# Side-chain variation in a minibinder directed at a peptidase C39-like protein

The target was a peptidase C39-like domain-containing protein from Paenibacillaceae, and the sequence studied may represent one domain of it. The site comprised a largely nonpolar helical surface near the C-terminus, bordered by acidic residues, and the loop leading into it.

Target sequence: MSKLVYYSQEDARWKNVLYSIRNDKTQTIGTSACGPTSAAMAISTLSGNTVLPTTAATYAIAKGFRTPDNGTSWGYFGSIAKQYGLICKQTGSLAEVKEALGAGKLVIASMGKGHFTGGGHYVLLVGINTEKGIAWIDVYDPNHDNTKYGSDGLINQGIRNDGKVTAKETVFKNEAKQYWIFSKLVKEEPEMKKADADGIIAYLKLAHGFAKTVAEKKEIGRLADTVREASGQAKQNG

Starting design, an 80-residue minibinder: SLVEMAEELYKIVMSGKYSAEEKLEAIREFKEIVRREAEKGDPKVQKAYALAKGIEYFFYNGNFEATRMLLKFLIILLSQ

Predicted starting complex, target first:
Amino acid sequence: MSKLVYYSQEDARWKNVLYSIRNDKTQTIGTSACGPTSAAMAISTLSGNTVLPTTAATYAIAKGFRTPDNGTSWGYFGSIAKQYGLICKQTGSLAEVKEALGAGKLVIASMGKGHFTGGGHYVLLVGINTEKGIAWIDVYDPNHDNTKYGSDGLINQGIRNDGKVTAKETVFKNEAKQYWIFSKLVKEEPEMKKADADGIIAYLKLAHGFAKTVAEKKEIGRLADTVREASGQAKQNG
Amino acid sequence: SLVEMAEELYKIVMSGKYSAEEKLEAIREFKEIVRREAEKGDPKVQKAYALAKGIEYFFYNGNFEATRMLLKFLIILLSQ
């Protein structure tokens, strides 16, 4: 459906935004929000909504998923997926993860000590390629420093600090603690045909005429333009 | 009645008690009921079918404000 979305948790737009339930200035999106940043990437890729790390982090705090000192709790991913109309399946099975990636789904992994972290970290898994019977998993790491992975050949870190690497499946077998498989609902993607859009818009024009306030008329106009765009038609209500 | 079904659909879709998959299935079940009723030729029901398709589209694509508004207009239409 949509182009893969990458966010670095260290982007200047949000790296210094507080991500703390106790006003601890060392707990920022840049230092602590790998979970919300990974979720923001998955949701922005799979849904019709652009969700920034700031929005995802605010949700975590508001719903009680930011722990005092240990990042983002595991209940967060199912909750935020539901908020944005996505399916989220929690699993410990690398086999299920590989199947999901092969089907074009996205996976958030909680990593333990190893190539990605000294203690705990969340990353987004975005693809899989099998060569000579060995799976390599494409990773969007919210920490964009590609130099941290070492030199043992299990991470293909590329030539840029862009957080986009490929890891041999054994890294996940040995180091991952848990996974969350994110996907869109159902196999068949509905289509907004022009004839259906025109029928909806015709009804909305009638409703616009009967609306009693300027605010209601404007809201109906925005909805009509949303329907136009969904069917490939131009906006009319600015 | 179709209006009662649309009102129940609104409650399901706006509720925090159901998964996104359960909500989409409810939308699709309603859409199929309306499709079959629209074959009988009533122009009001044919318009309701167009709204149901829009509701499915926007729910699938995560535009929940459009989903909510179209559900409200569906109920209004069917109440006439």

All structures and changes in binding described here were predicted by computation, not measured.

In the starting complex, binder helices 3 and 4 formed most of the interface. Binder Phe58 lay against target Met192, Thr226, Val227 and Ala230, and binder Phe73 against target Tyr203, Leu204, Ala207, Ile220 and Leu223. Binder Lys53 formed a salt bridge with target Asp196, while binder Tyr57 and Tyr60 lined the loop. Each trial was built on and compared with the best design so far, termed the working design.

## R28N+L70Y

With R28N+L70Y, the predicted association with the target deteriorated sharply, and the edits were dropped. Binder Arg28 had hydrogen-bonded to the backbone of target Glu188, and binder Leu70 had rested on target Leu223. The variant could not be placed reliably, so insufficient reach for asparagine and crowding by tyrosine remained conjectures.

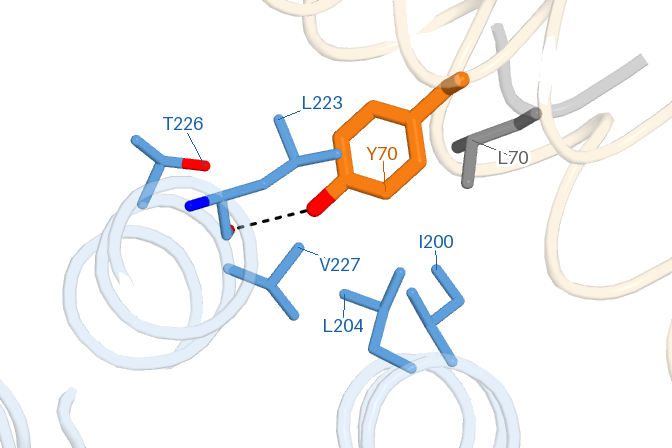
L70Y near target Leu223, Thr226 and Val227, with the old side chain gray, the new one orange and target residues blue. Dashes in these pictures mark polar contacts in a single prediction; the text follows the consensus of the predictions, so the two can differ.

## L24V+E65R

Variant L24V+E65R was modelled as roughly equivalent to the working design and was not retained. Binder Arg65 replaced a like-charge approach to target Glu219 with a salt bridge, but lay near the positive target Arg222. On binder helix 2, the shorter Val24 lost contact with target Leu185. These effects may have cancelled.

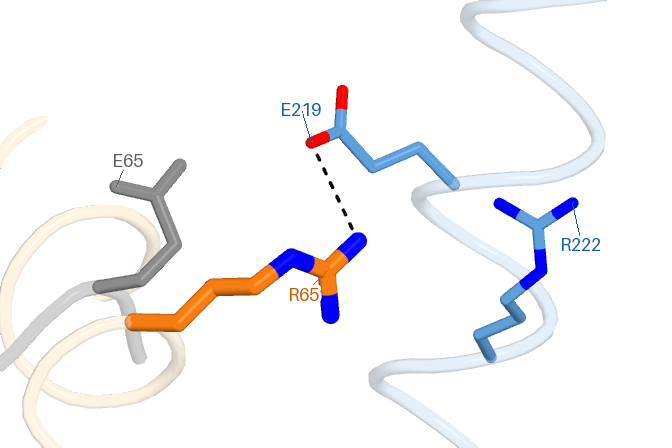
E65R beside target Glu219 and Arg222.

## L24I+E65Y

L24I+E65Y was computed to be an affinity-reducing change and was set aside. Binder Ile24 still met target Leu185, and binder Tyr65 lay against target Glu219 and Leu223. Although further contacts formed nearby, binder Phe58 lost target Met192 and Thr226, and binder Tyr57 lost target Glu191, which may have outweighed the gains.

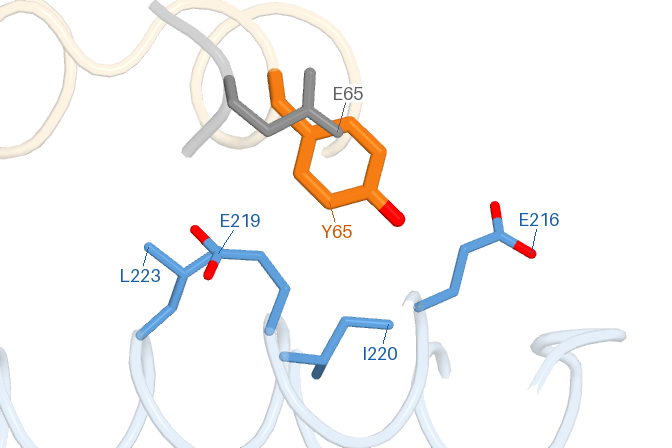
E65Y with target Glu216, Glu219, Ile220 and Leu223.

## E21G+N61K

With E21G+N61K, the predicted association improved, and this variant became the working design. Binder Asn61 had shared a backbone hydrogen bond with target Gly48; in the shifted pose, Lys61 formed a salt bridge with target Glu189. Binder position 21 only grazed the target before and after. The charge pair may have helped, but neither edit was tested alone.

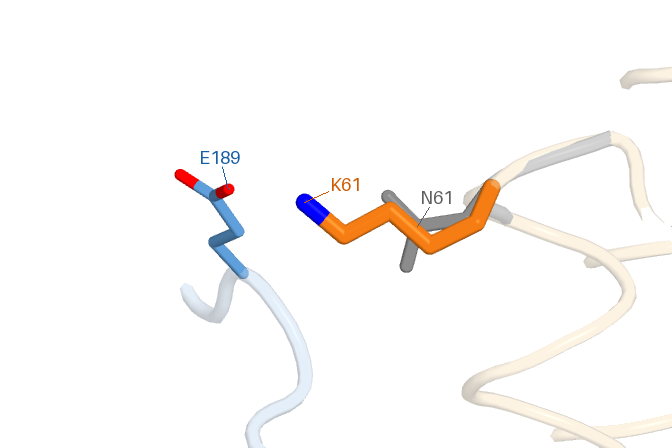
N61K beside target Glu189, with the old binder superimposed on the new pose.

## A50L+K53Y+A66F

Variant A50L+K53Y+A66F was modelled as a severely compromised binder and was discarded. Binder Ala50 had sat against target Gly199, and binder Ala66 had skimmed target Leu223. No dependable pose emerged. Tyrosine could not preserve the salt bridge from binder Lys53 to target Asp196, and enlarging both alanines may have added crowding.

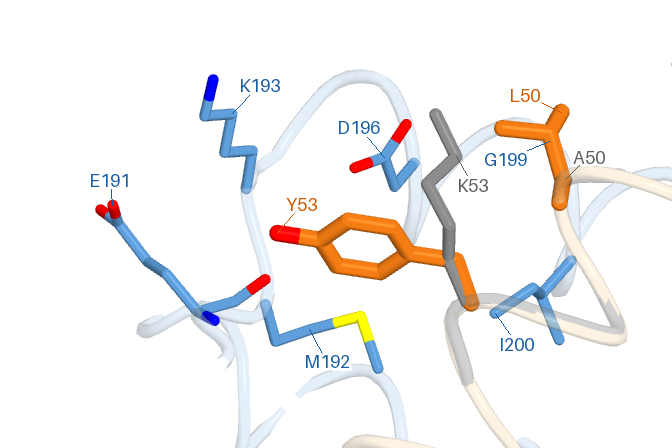
K53Y and A50L near target Asp196 and Gly199, with the variant superimposed on the earlier pose.

## K53R+F58Q

K53R+F58Q was predicted to reduce affinity greatly and was not kept. Binder Arg53 preserved the salt bridge to target Asp196 and hydrogen-bonded to the backbone of target Glu191, but approached the like-charged target Lys193. Binder Gln58 scarcely reached the patch that phenylalanine had covered. Both lost nonpolar packing and repulsion plausibly contributed.

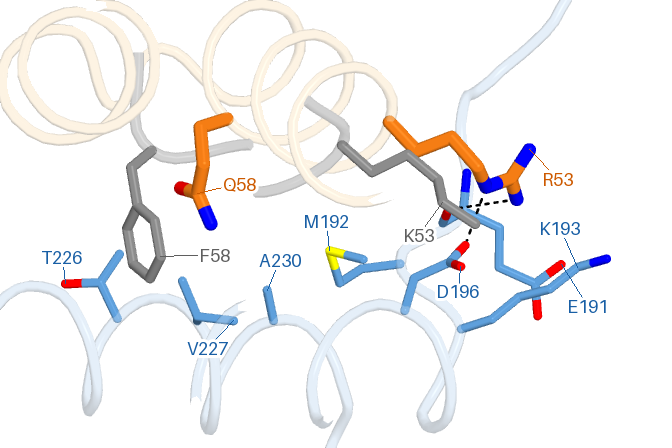
F58Q and K53R with target Met192, Lys193, Asp196 and Val227.

## K11E+F58M

With K11E+F58M, the predicted association seemed to hold, and the working design was unchanged. Binder position 11 made no stable target contact in either form. In a shifted pose, binder Met58 retained target Thr226 and Val227 but not Met192 or Ala230, suggesting that a flexible nonpolar side chain could substitute for the ring.

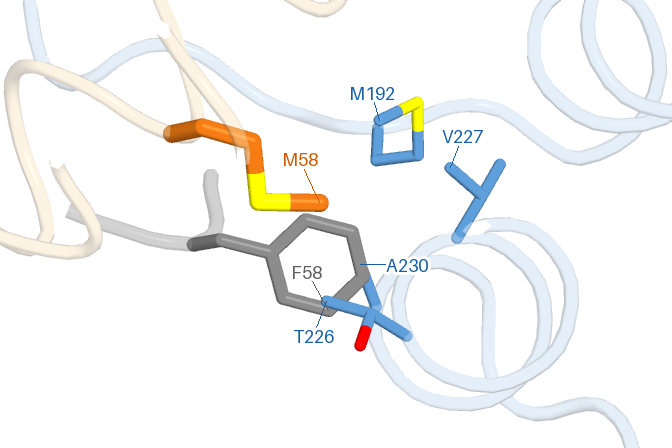
F58M with target Met192, Thr226, Val227 and Ala230.

## A50K+L51F

Variant A50K+L51F was modelled as an improved binder, and both edits were carried forward. Binder Lys50 lay against target Asp196, whereas alanine had met target Gly199. Binder Phe51 kept leucine's partners, target Ile200 and Tyr203, and binder Lys47 now also reached Tyr203. A broader nonpolar face and a positive charge near an acid could each have helped.

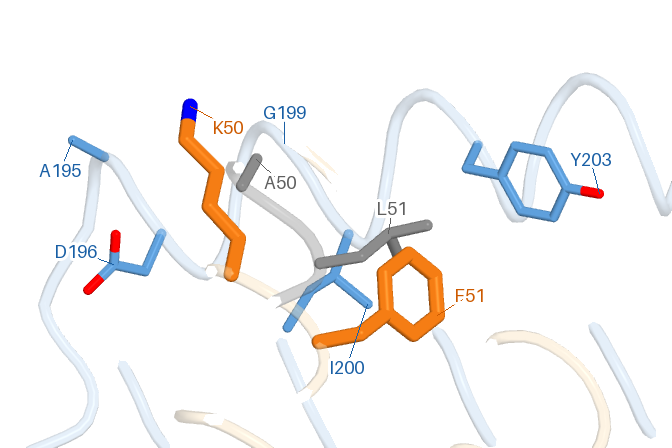
A50K and L51F with target Asp196, Gly199, Ile200 and Tyr203.

## K53E+F73I

K53E+F73I was computed to be a strongly affinity-reducing change and was rejected. The binder shifted, and its position 53 exchanged a salt bridge with target Asp196 for one with target Arg222. Binder Ile73 met target Ile200, Tyr203 and Leu204, but lost Ala207, Ile220 and Leu223. The new contacts apparently did not compensate for the original charge pair and the ring's reach.

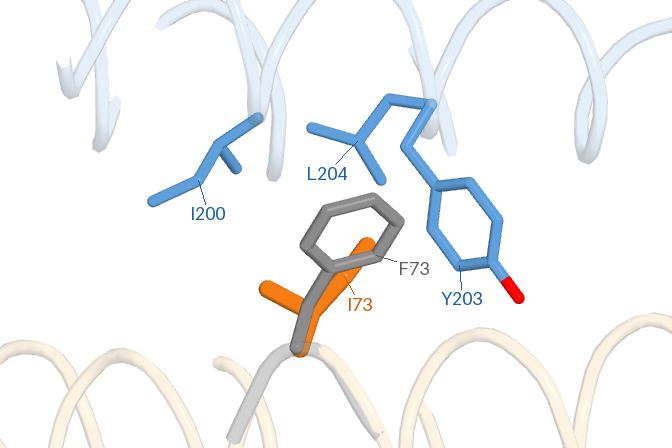
F73I with target Ile200, Tyr203 and Leu204, the old binder overlaid on the new pose.

## Y57S+Y60K+I76E

With Y57S+Y60K+I76E, the predicted association deteriorated greatly, and the working design stood. Binder Tyr57 had covered target Glu191, Met192 and Ala230, and binder Tyr60 target Glu189 and Pro190. Their replacements made little or no contact, and the pose moved. Binder position 76 stayed marginal, so removing the rings from the loop seemed the likelier cause, although it was not isolated.

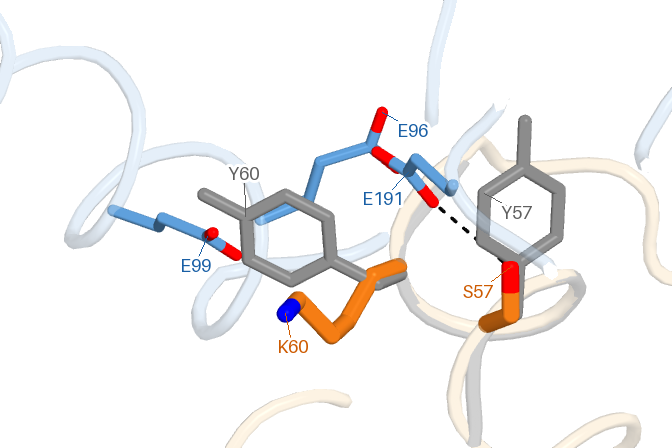
Y60K and Y57S with target Glu96, Glu99 and Glu191, the old binder overlaid on the new pose.

## G54R+E65V+F73L

Variant G54R+E65V+F73L was modelled as a much poorer binder and was dropped. It had no reliable pose to interpret. Binder Gly54 had lightly touched target Met192 and Ile200, where arginine may not have fitted, and binder Leu73 offered less surface than phenylalanine. Any benefit from removing the charge of binder Glu65 near target Glu219 was not apparent.

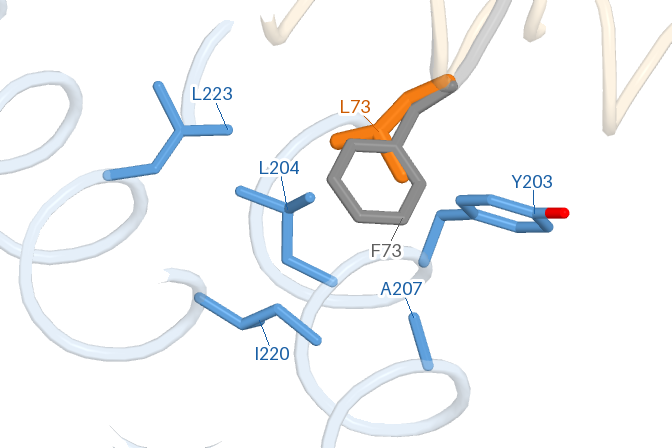
F73L with target Tyr203, Leu204, Ile220 and Leu223, the variant overlaid on the earlier pose.

## F58Y+K61R+Q80R

F58Y+K61R+Q80R was predicted to lower affinity substantially and was not retained. Binder Tyr58 lost target Ala230 but hydrogen-bonded to the backbone of target Thr226 and Val227. Binder Arg61 paired with target Glu189, a contact Lys61 no longer held, and binder position 80 remained peripheral. These mostly added contacts did not explain the result, though burying a hydroxyl may have been costly.

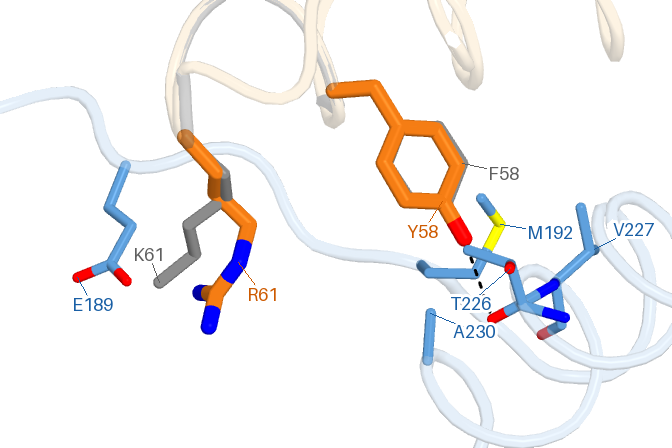
F58Y and K61R with target Glu189, Thr226 and Val227, the old binder overlaid on the new pose.

## K50W+F51Y

With K50W+F51Y, the predicted association deteriorated, and neither edit was kept. Binder Trp50 covered target Asp196 and Gly199 but lacked lysine's charge. Binder Tyr51 retained the ring contacts and added a hydrogen bond to the backbone of target Ile200, while binder Lys47 lost target Tyr203. The new bond may not have repaid these losses and the hydroxyl's removal from water.

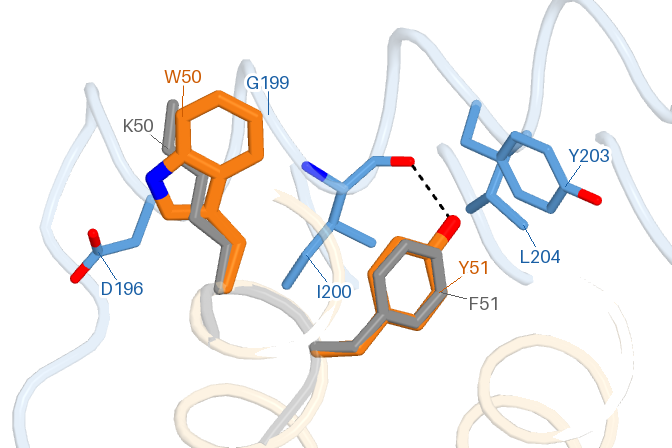
F51Y and K50W with target Asp196, Ile200 and Tyr203, the old binder overlaid on the new pose.

## K50Y+F51K

Variant K50Y+F51K was modelled as a severely weakened binder and was set aside. Binder Tyr50 met the same residues as tryptophan had, and binder Lys47 again lost target Tyr203. Binder Lys51 kept target Tyr203 but lost Ile200, suggesting that a charge suited this nonpolar surface poorly.

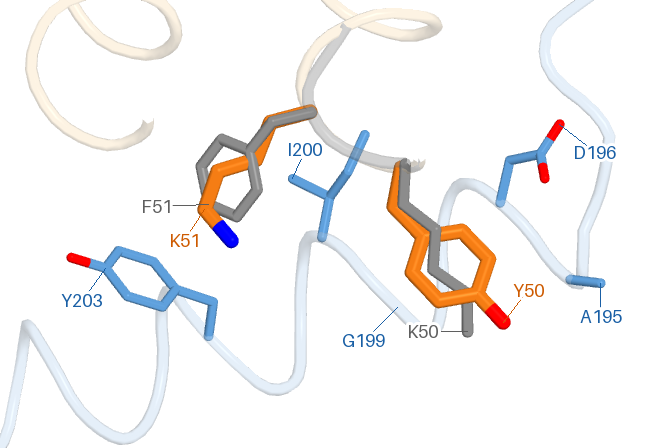
K50Y and F51K with target Asp196, Ile200 and Tyr203, the old binder overlaid on the new pose.

## K47L+E56L+L77I

K47L+E56L+L77I was computed to be an affinity-enhancing change and was adopted. The partners were unchanged: binder positions 47 and 77 lay against target Tyr203, and binder position 56 against target Pro190. Contacts alone therefore did not explain the gain, although leucines may have suited these rings better than charged side chains did.

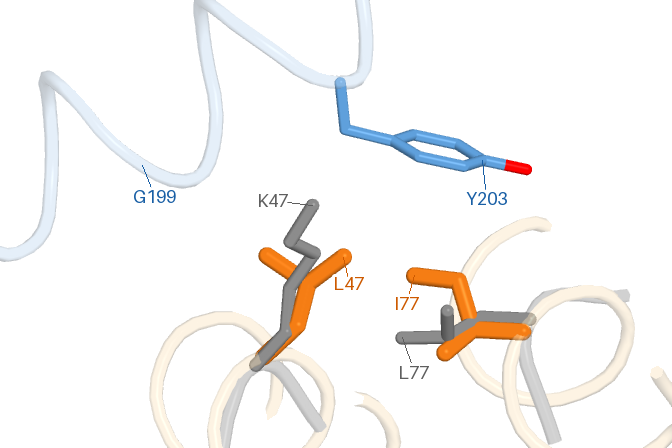
K47L and L77I with target Gly199 and Tyr203, the old binder overlaid on the new pose.

## The resulting design and the target's preferences

The best design carried E21G+K47L+A50K+L51F+E56L+N61K+L77I. It was predicted to bind far better than the starting design, and its interface was modelled with confidence.

Final sequence: SLVEMAEELYKIVMSGKYSAGEKLEAIREFKEIVRREAEKGDPKVQLAYKFAKGILYFFYKGNFEATRMLLKFLIIILSQ

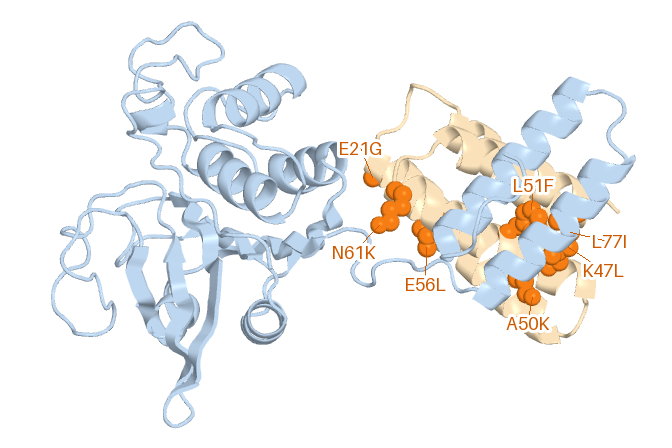
The whole final complex, with the target pale blue, the binder pale orange and side chains that differ from the start as orange spheres.

Because edits were always combined, preferences at single positions remained inferences. The predictions favored a nonpolar core, with binder Phe73 spanning the target helices at Tyr203 and Leu223, binder Phe51 on target Ile200 and Tyr203, and phenylalanine or methionine at binder position 58 against target Thr226 and Val227. Around this core, they favored binder Tyr57, Tyr60 and Leu56 along the target loop at Pro190, aliphatic side chains at binder positions 47 and 77 beside target Tyr203, and binder Lys50 and Lys53 next to target Asp196.

The predictions disfavored variants that placed polar or charged groups at binder positions 51 or 58, shrank Phe73, removed both loop-facing tyrosines or the positive charge at 53, or added bulk at 54, 66 or 70. Extra hydrogen bonds and salt bridges were no assurance of better predicted binding, particularly when the nonpolar core was disturbed.